Mutating a nanobody against an Asgard CBS domain protein

The starting design is a 125-residue nanobody that cannot be placed with confidence on its target, a CBS domain-containing protein from the Asgard group. All structures and binding effects here are computed predictions, not laboratory measurements.

Target sequence: MSSKHSEKASTFGSIASPTVIYCSPDDSIPQVAKLMRDKWVDTIFVKDSANKIVGIITDGIIWDLVAREKDPREHKAHNIMYKPFISVKAEDPIFSIEEFRELIDKSKVKRVAVTKDGKIVGVVRKKFLERFRRYSRHFNVEFTQKNI

Starting nanobody: QVQLVESGGGLVQAGGSLRLACIASGRTDFLIATAWFRQAPGKEREFVAAIVLKIGRTYYGESVKGRFTISRDNAKNTVYLQMNRLKPEDTAVYFCAANVNYTGYLSRPSSYDFWGQGTQVTVSS

Modelled complex:
Amino acid sequence: MSSKHSEKASTFGSIASPTVIYCSPDDSIPQVAKLMRDKWVDTIFVKDSANKIVGIITDGIIWDLVAREKDPREHKAHNIMYKPFISVKAEDPIFSIEEFRELIDKSKVKRVAVTKDGKIVGVVRKKFLERFRRYSRHFNVEFTQKNI
Amino acid sequence: QVQLVESGGGLVQAGGSLRLACIASGRTDFLIATAWFRQAPGKEREFVAAIVLKIGRTYYGESVKGRFTISRDNAKNTVYLQMNRLKPEDTAVYFCAANVNYTGYLSRPSSYDFWGQGTQVTVSS
Repeated sequence: MSSKHSEKASTFGSIASPTVIYCSPDDSIPQVAKLMRDKWVDTIFVKDSANKIVGIITDGIIWDLVAREKDPREHKAHNIMYKPFISVKAEDPIFSIEEFRELIDKSKVKRVAVTKDGKIVGVVRKKFLERFRRYSRHFNVEFTQKNI
Repeated sequence: QVQLVESGGGLVQAGGSLRLACIASGRTDFLIATAWFRQAPGKEREFVAAIVLKIGRTYYGESVKGRFTISRDNAKNTVYLQMNRLKPEDTAVYFCAANVNYTGYLSRPSSYDFWGQGTQVTVSS
């Protein structure tokens, strides 16, 4: 069966932010925030001692902690990380997200991990996917008619 | 880090029913979809059914649509395949598979990261 992936559609890999930074479940939230600052990322993946990815921390999660008047110095990554989080394959076209739209919309995490060969290779913002989806609907009819 | 175990296979007369179960253990909170595939001797692995665990959306192969029903019990980390009106052509080893990534290609074996050992279903005429 021929693959629709042979078409020149934008993929999750082509739009992902490629900088992937990890922390330990036992790292403090100030340490996580410092990593975000120093590495210029808004997303940290939590990796346990067995090298398994167990959660995700975003800047929004840290802001929520502060907004709820909780002391970040009293919390560790495993206390505030989100699990599970959604991941997609780097080679998949962005249009394929439509079949999982309900799942994506229900997720509290504003980031989607991008994977290749079982490894996280990037991250994409949920609102960027939403903008890309609206944009692609306007061109989807023209693209299909032109490239059929 | 995820183990899948199938059960419920066996020998059944044509026209009969079987219910397969796929029990997941380990880090199941990252699972996105669970599917059943089957493989008869000398044939390629065939997609049977899939379910998206969080929302319950189901997909079926054409040869089983209307006869098989996939369902889930997320509290038990179990996915079921109810197989009705079985035919000799349904004879195969049935495999449970699961993934941790969203993909629009749920009928492809390459979309799945974890596989069970398989359970034999034999439908006699």

Numbering runs sequentially along each chain, without an antibody scheme. Each candidate is a mutant of the baseline, the best nanobody so far.

The predicted effect of F30→A on affinity is detrimental. It strips an aromatic ring from CDR1, but neither version docks reliably, so no particular contact can be blamed.

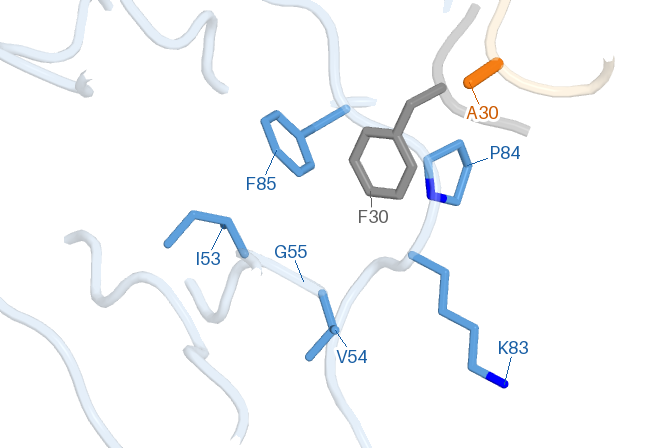
F30→A near target V54, P84 and F85, with the old side chain gray, the new one orange and target residues blue. Here and below, any dashes link polar atoms that lie close in one sampled model; the discussion ignores those that don't recur across predictions.

R57→F is likely a setback. A positive charge in CDR2 gives way to a hydrophobic ring, and the placement remains too uncertain to explain the loss.

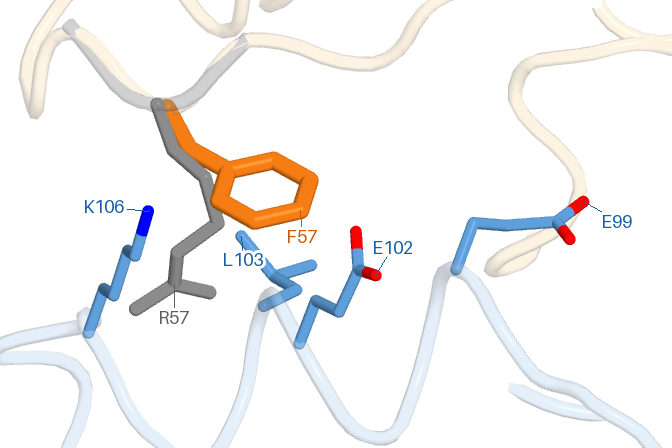
R57→F near target E99, E102 and L103, with the old binder laid onto the new pose.

The L106→Y variant is likely to bind far more avidly than the baseline. The nanobody now settles into a defined position, with Y106 in CDR3 lying against target E99 and I148 and hydrogen bonding to E99, a helix residue. Leucine has no hydroxyl to offer, so that bond may help fix the orientation. This becomes the baseline.

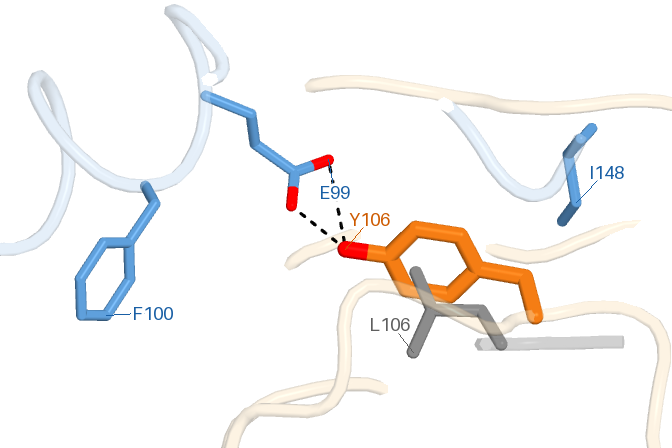
L106→Y with target E99, F100 and I148.

The modelled interface after S107→D is far less stable. S107 in CDR3 rests against target I148, and with aspartate the docking becomes uncertain. A carboxylate may be unwelcome beside this hydrophobic residue at the end of the chain.

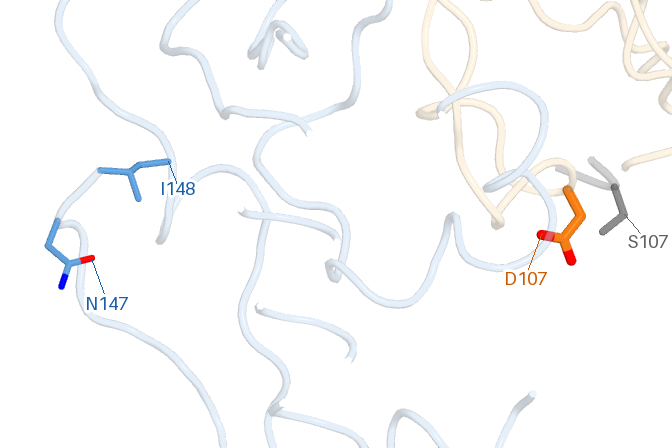
S107→D with target N147 and I148.

In the computed complex, the Y106→N variant binds far less favorably than the baseline. The defined pose disappears along with the tyrosine's contacts to target E99 and I148. Asparagine can also donate hydrogen bonds, which suggests that the ring's reach and surface matter.

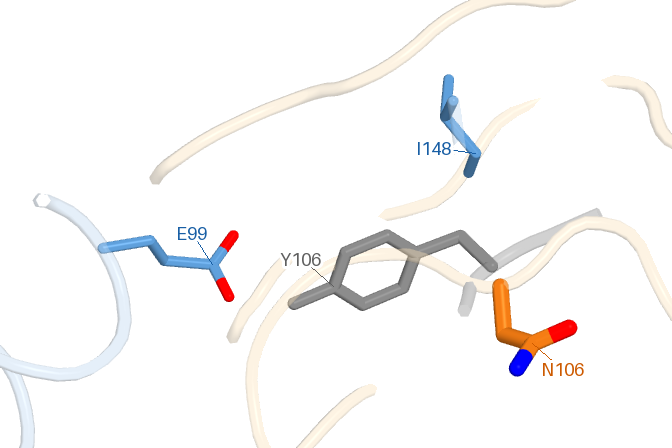
Y106→N near target E99 and I148, with the variant laid onto the earlier design's pose.

Little effect on affinity is expected from Y105→Q. This CDR3 tyrosine only grazes target N147, and glutamine finds no lasting partner. Binder Y59 also loses touch with target I148, apparently at little cost. The baseline keeps Y105.

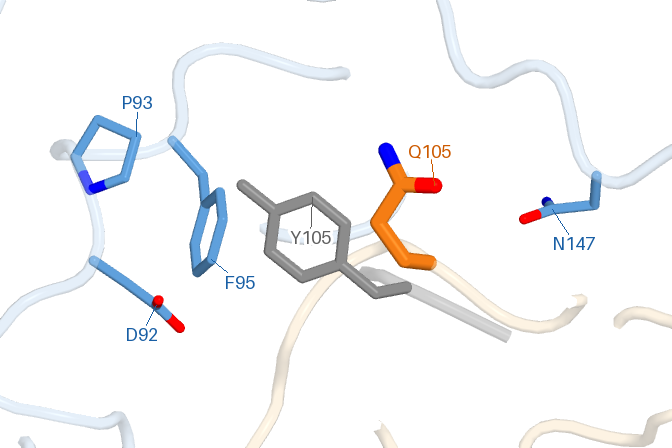
Y105→Q with target D92, F95 and N147.

A33→R is likely an improvement. The CDR1 alanine makes no consistent contact, whereas arginine reaches target E99 and forms a salt bridge. Binder V52 also comes to lie against E99, while binder Y106 lets go of that glutamate and Y59 leaves target I148. The charge pair and new packing seem to outweigh those losses, and R33 is carried forward.

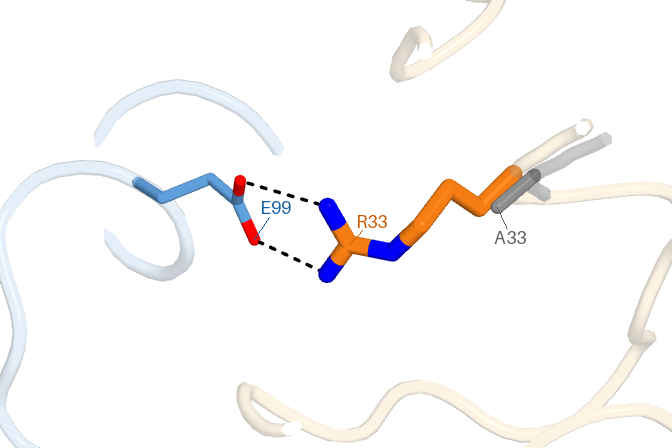
A33→R with target E99.

The V52→Y variant is likely to bind far less avidly than the baseline. Valine in CDR2 fits against target E99, but tyrosine leaves the nanobody without a reliable position. There is probably too little room for a ring so near the helix.

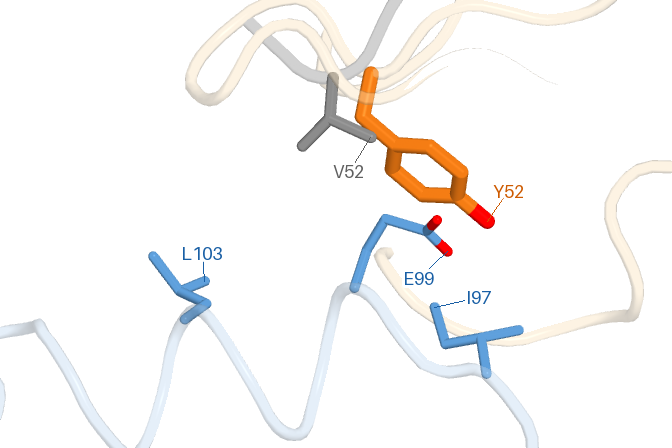
V52→Y with target I97, E99 and L103.

After T103→M, the interface is predicted to be far less stable. The CDR3 threonine merely brushes target D92, F95 and E99, yet methionine unsettles the whole complex. Such light contacts do not explain so large a loss, though the longer side chain may crowd the loop.

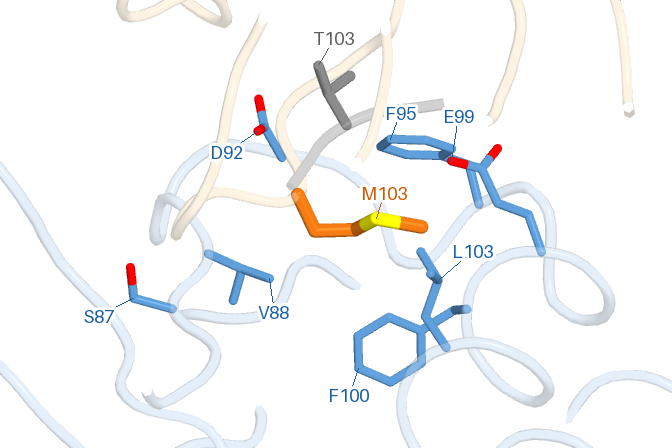
T103→M with target D92, F95 and E99.

In the modelled complex, the I55→Y variant binds far less favorably than the baseline. I55 in CDR2 lies along the target helix at E102, L103 and K106, and tyrosine yields no dependable docking. A compact aliphatic group presumably fits better against the leucine and the hydrocarbon stems of its charged neighbors.

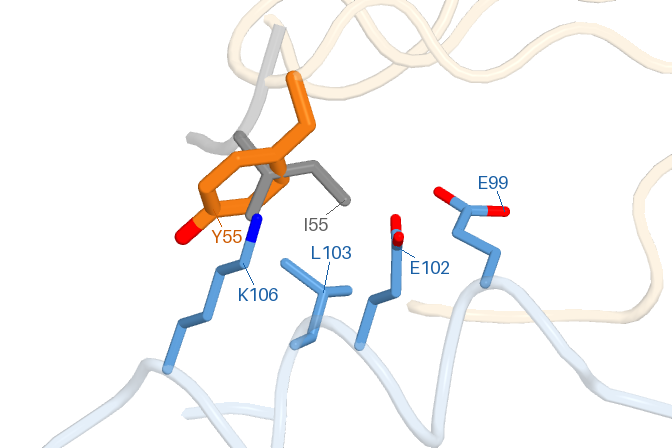
I55→Y with target E102, L103 and K106.

The expected effect of F30→M on affinity is negligible. Phenylalanine now contacts target V54, P84 and F85, and methionine keeps the latter two. Binder Y102 gains packing with target V88, and binder Y105 with target F95, but binder R27 approaches the like charge of target K52. These changes may cancel, and F30 stays.

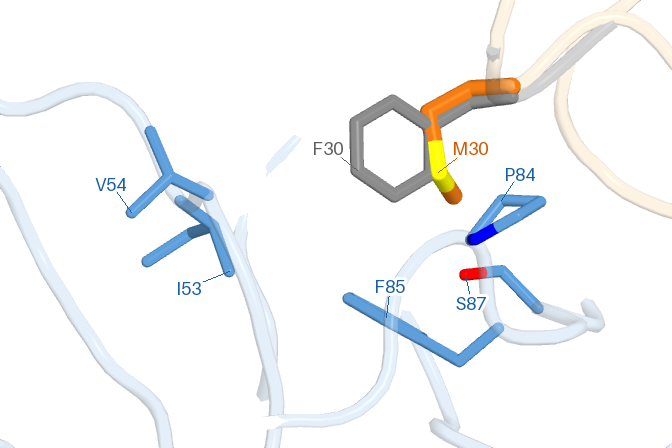
F30→M with target V54, P84 and F85.

Y102→N is likely a major setback. This CDR3 tyrosine nestles among target F95, E99, F100 and L103, hydrogen bonds to E99, and makes a main-chain hydrogen bond with the backbone of strand residue S87. Asparagine could in principle keep the backbone bond, so its failure to dock convincingly points to the side chain's hydrophobic bulk.

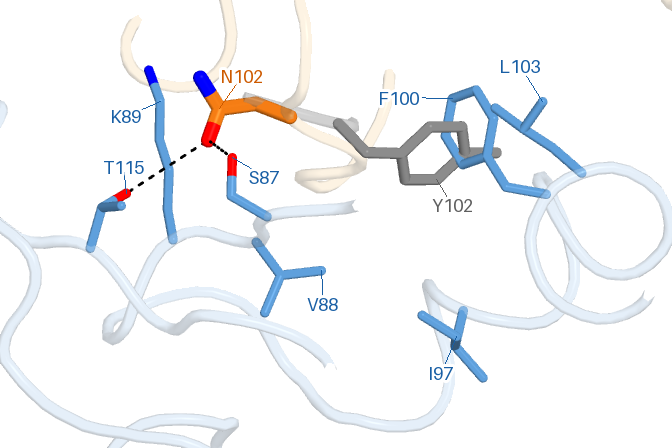
Y102→N with target S87, F100 and L103.

The I55→W variant is expected to bind far less avidly than the baseline. Isoleucine's packing on target E102, L103 and K106 again gives way to an uncertain placement. With both tyrosine and tryptophan faring badly, size or shape is the probable limit.

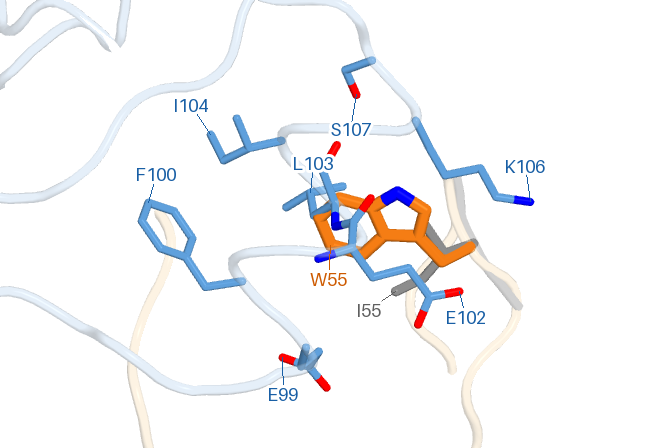
I55→W near target E102, L103 and K106, with the variant laid onto the earlier design's pose.

The modelled interface after Y102→M is plausibly less stable. Methionine keeps the backbone bond to target S87 and the packing with F100 and L103, and adds I86 and I104, but gives up F95 and E99. The nanobody shifts: its I32 meets target F100 and its R33 packs against E99 and F100, while its F30, I55 and R57 lose target V54, K106 and E99, respectively. Hydrophobic bulk appears to preserve docking where asparagine cannot, without fully replacing the ring and hydroxyl.

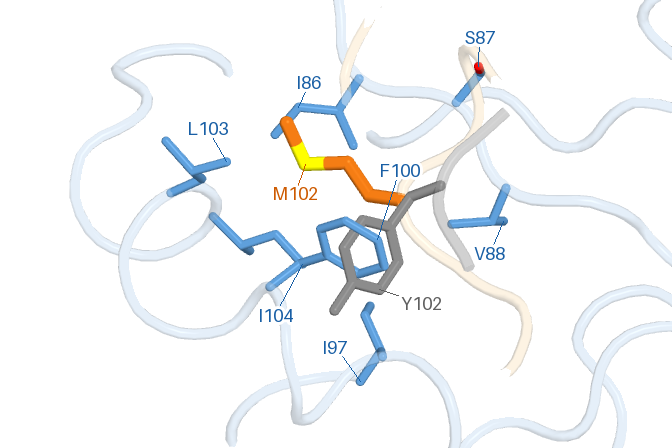
Y102→M with target I86, S87, F100, L103 and I104.

The predicted effect of G104→P on affinity is beneficial. Glycine in CDR3 only skims target F95, I97 and N147, whereas the proline ring sits against F95 and I97, both hydrophobic loop residues. Proline may also stiffen CDR3 in a useful shape. Binder S107 loses a hydrogen bond to the backbone of target I148, but P104 joins the baseline.

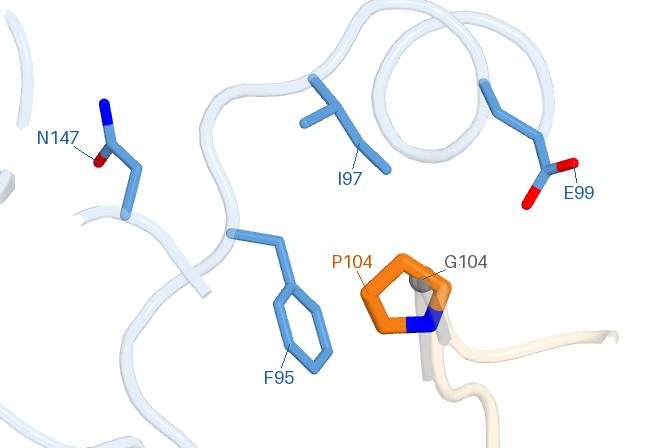
G104→P with target F95, I97 and N147.

R57→N is likely a wash. Arginine lies across target E98 and E99 and forms a salt bridge with E102; asparagine retains the E99 contact and hydrogen bonds to E102. Binder N101 and the backbone of binder V100 gain hydrogen bonds to target S87, and N101 meets target V88, while binder D29 leaves target P84. The exchange seems even, and R57 stays.

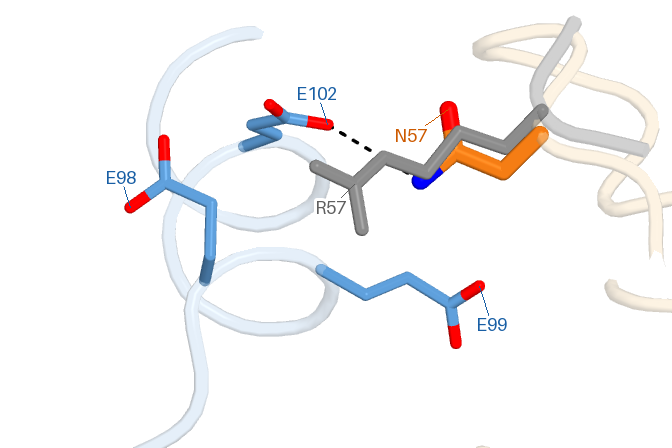
R57→N with target E98, E99 and E102.

The best design is A33→R + G104→P + L106→Y, which has a confidently modelled interface and is predicted to bind far better than the start.

Final nanobody: QVQLVESGGGLVQAGGSLRLACIASGRTDFLIRTAWFRQAPGKEREFVAAIVLKIGRTYYGESVKGRFTISRDNAKNTVYLQMNRLKPEDTAVYFCAANVNYTPYYSRPSSYDFWGQGTQVTVSS

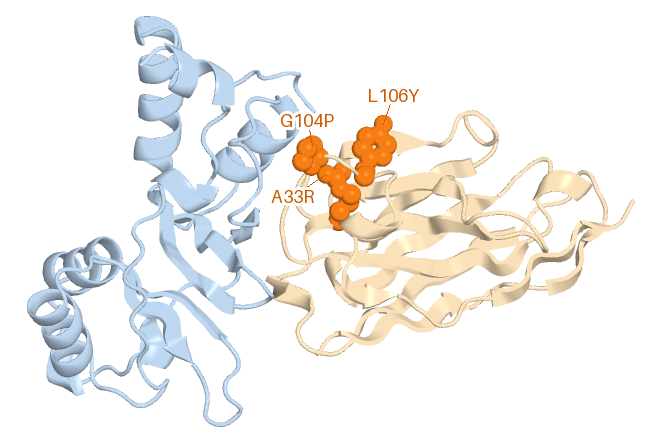
The whole final complex, with the target pale blue, the binder pale orange and side chains that differ from the start as orange spheres.

The predictions favor a binder that meets the target's acidic helix with positive charges and hydrogen bond donors. Target E99 is the hub, taking a salt bridge from binder R33 and hydrogen bonds from binder Y59 and Y102. Target E102 accepts arginine or asparagine at binder position 57. Tyrosine is favored over leucine and asparagine at binder position 106, although it was compared before R33 arrived and is not among the final contacts.

They also favor covering the neighboring hydrophobic surface. In the binder, that means tyrosine at 102 against target F95, F100 and L103, with its backbone bonded to target S87; proline at 104 against target F95 and I97; and phenylalanine or methionine at 30 over target P84 and F85. Binder positions 52 and 55 do best with their compact, branched side chains. The changes to avoid are large aromatics at those two positions, methionine at 103, aspartate at 107, and loss of the tyrosine at 102.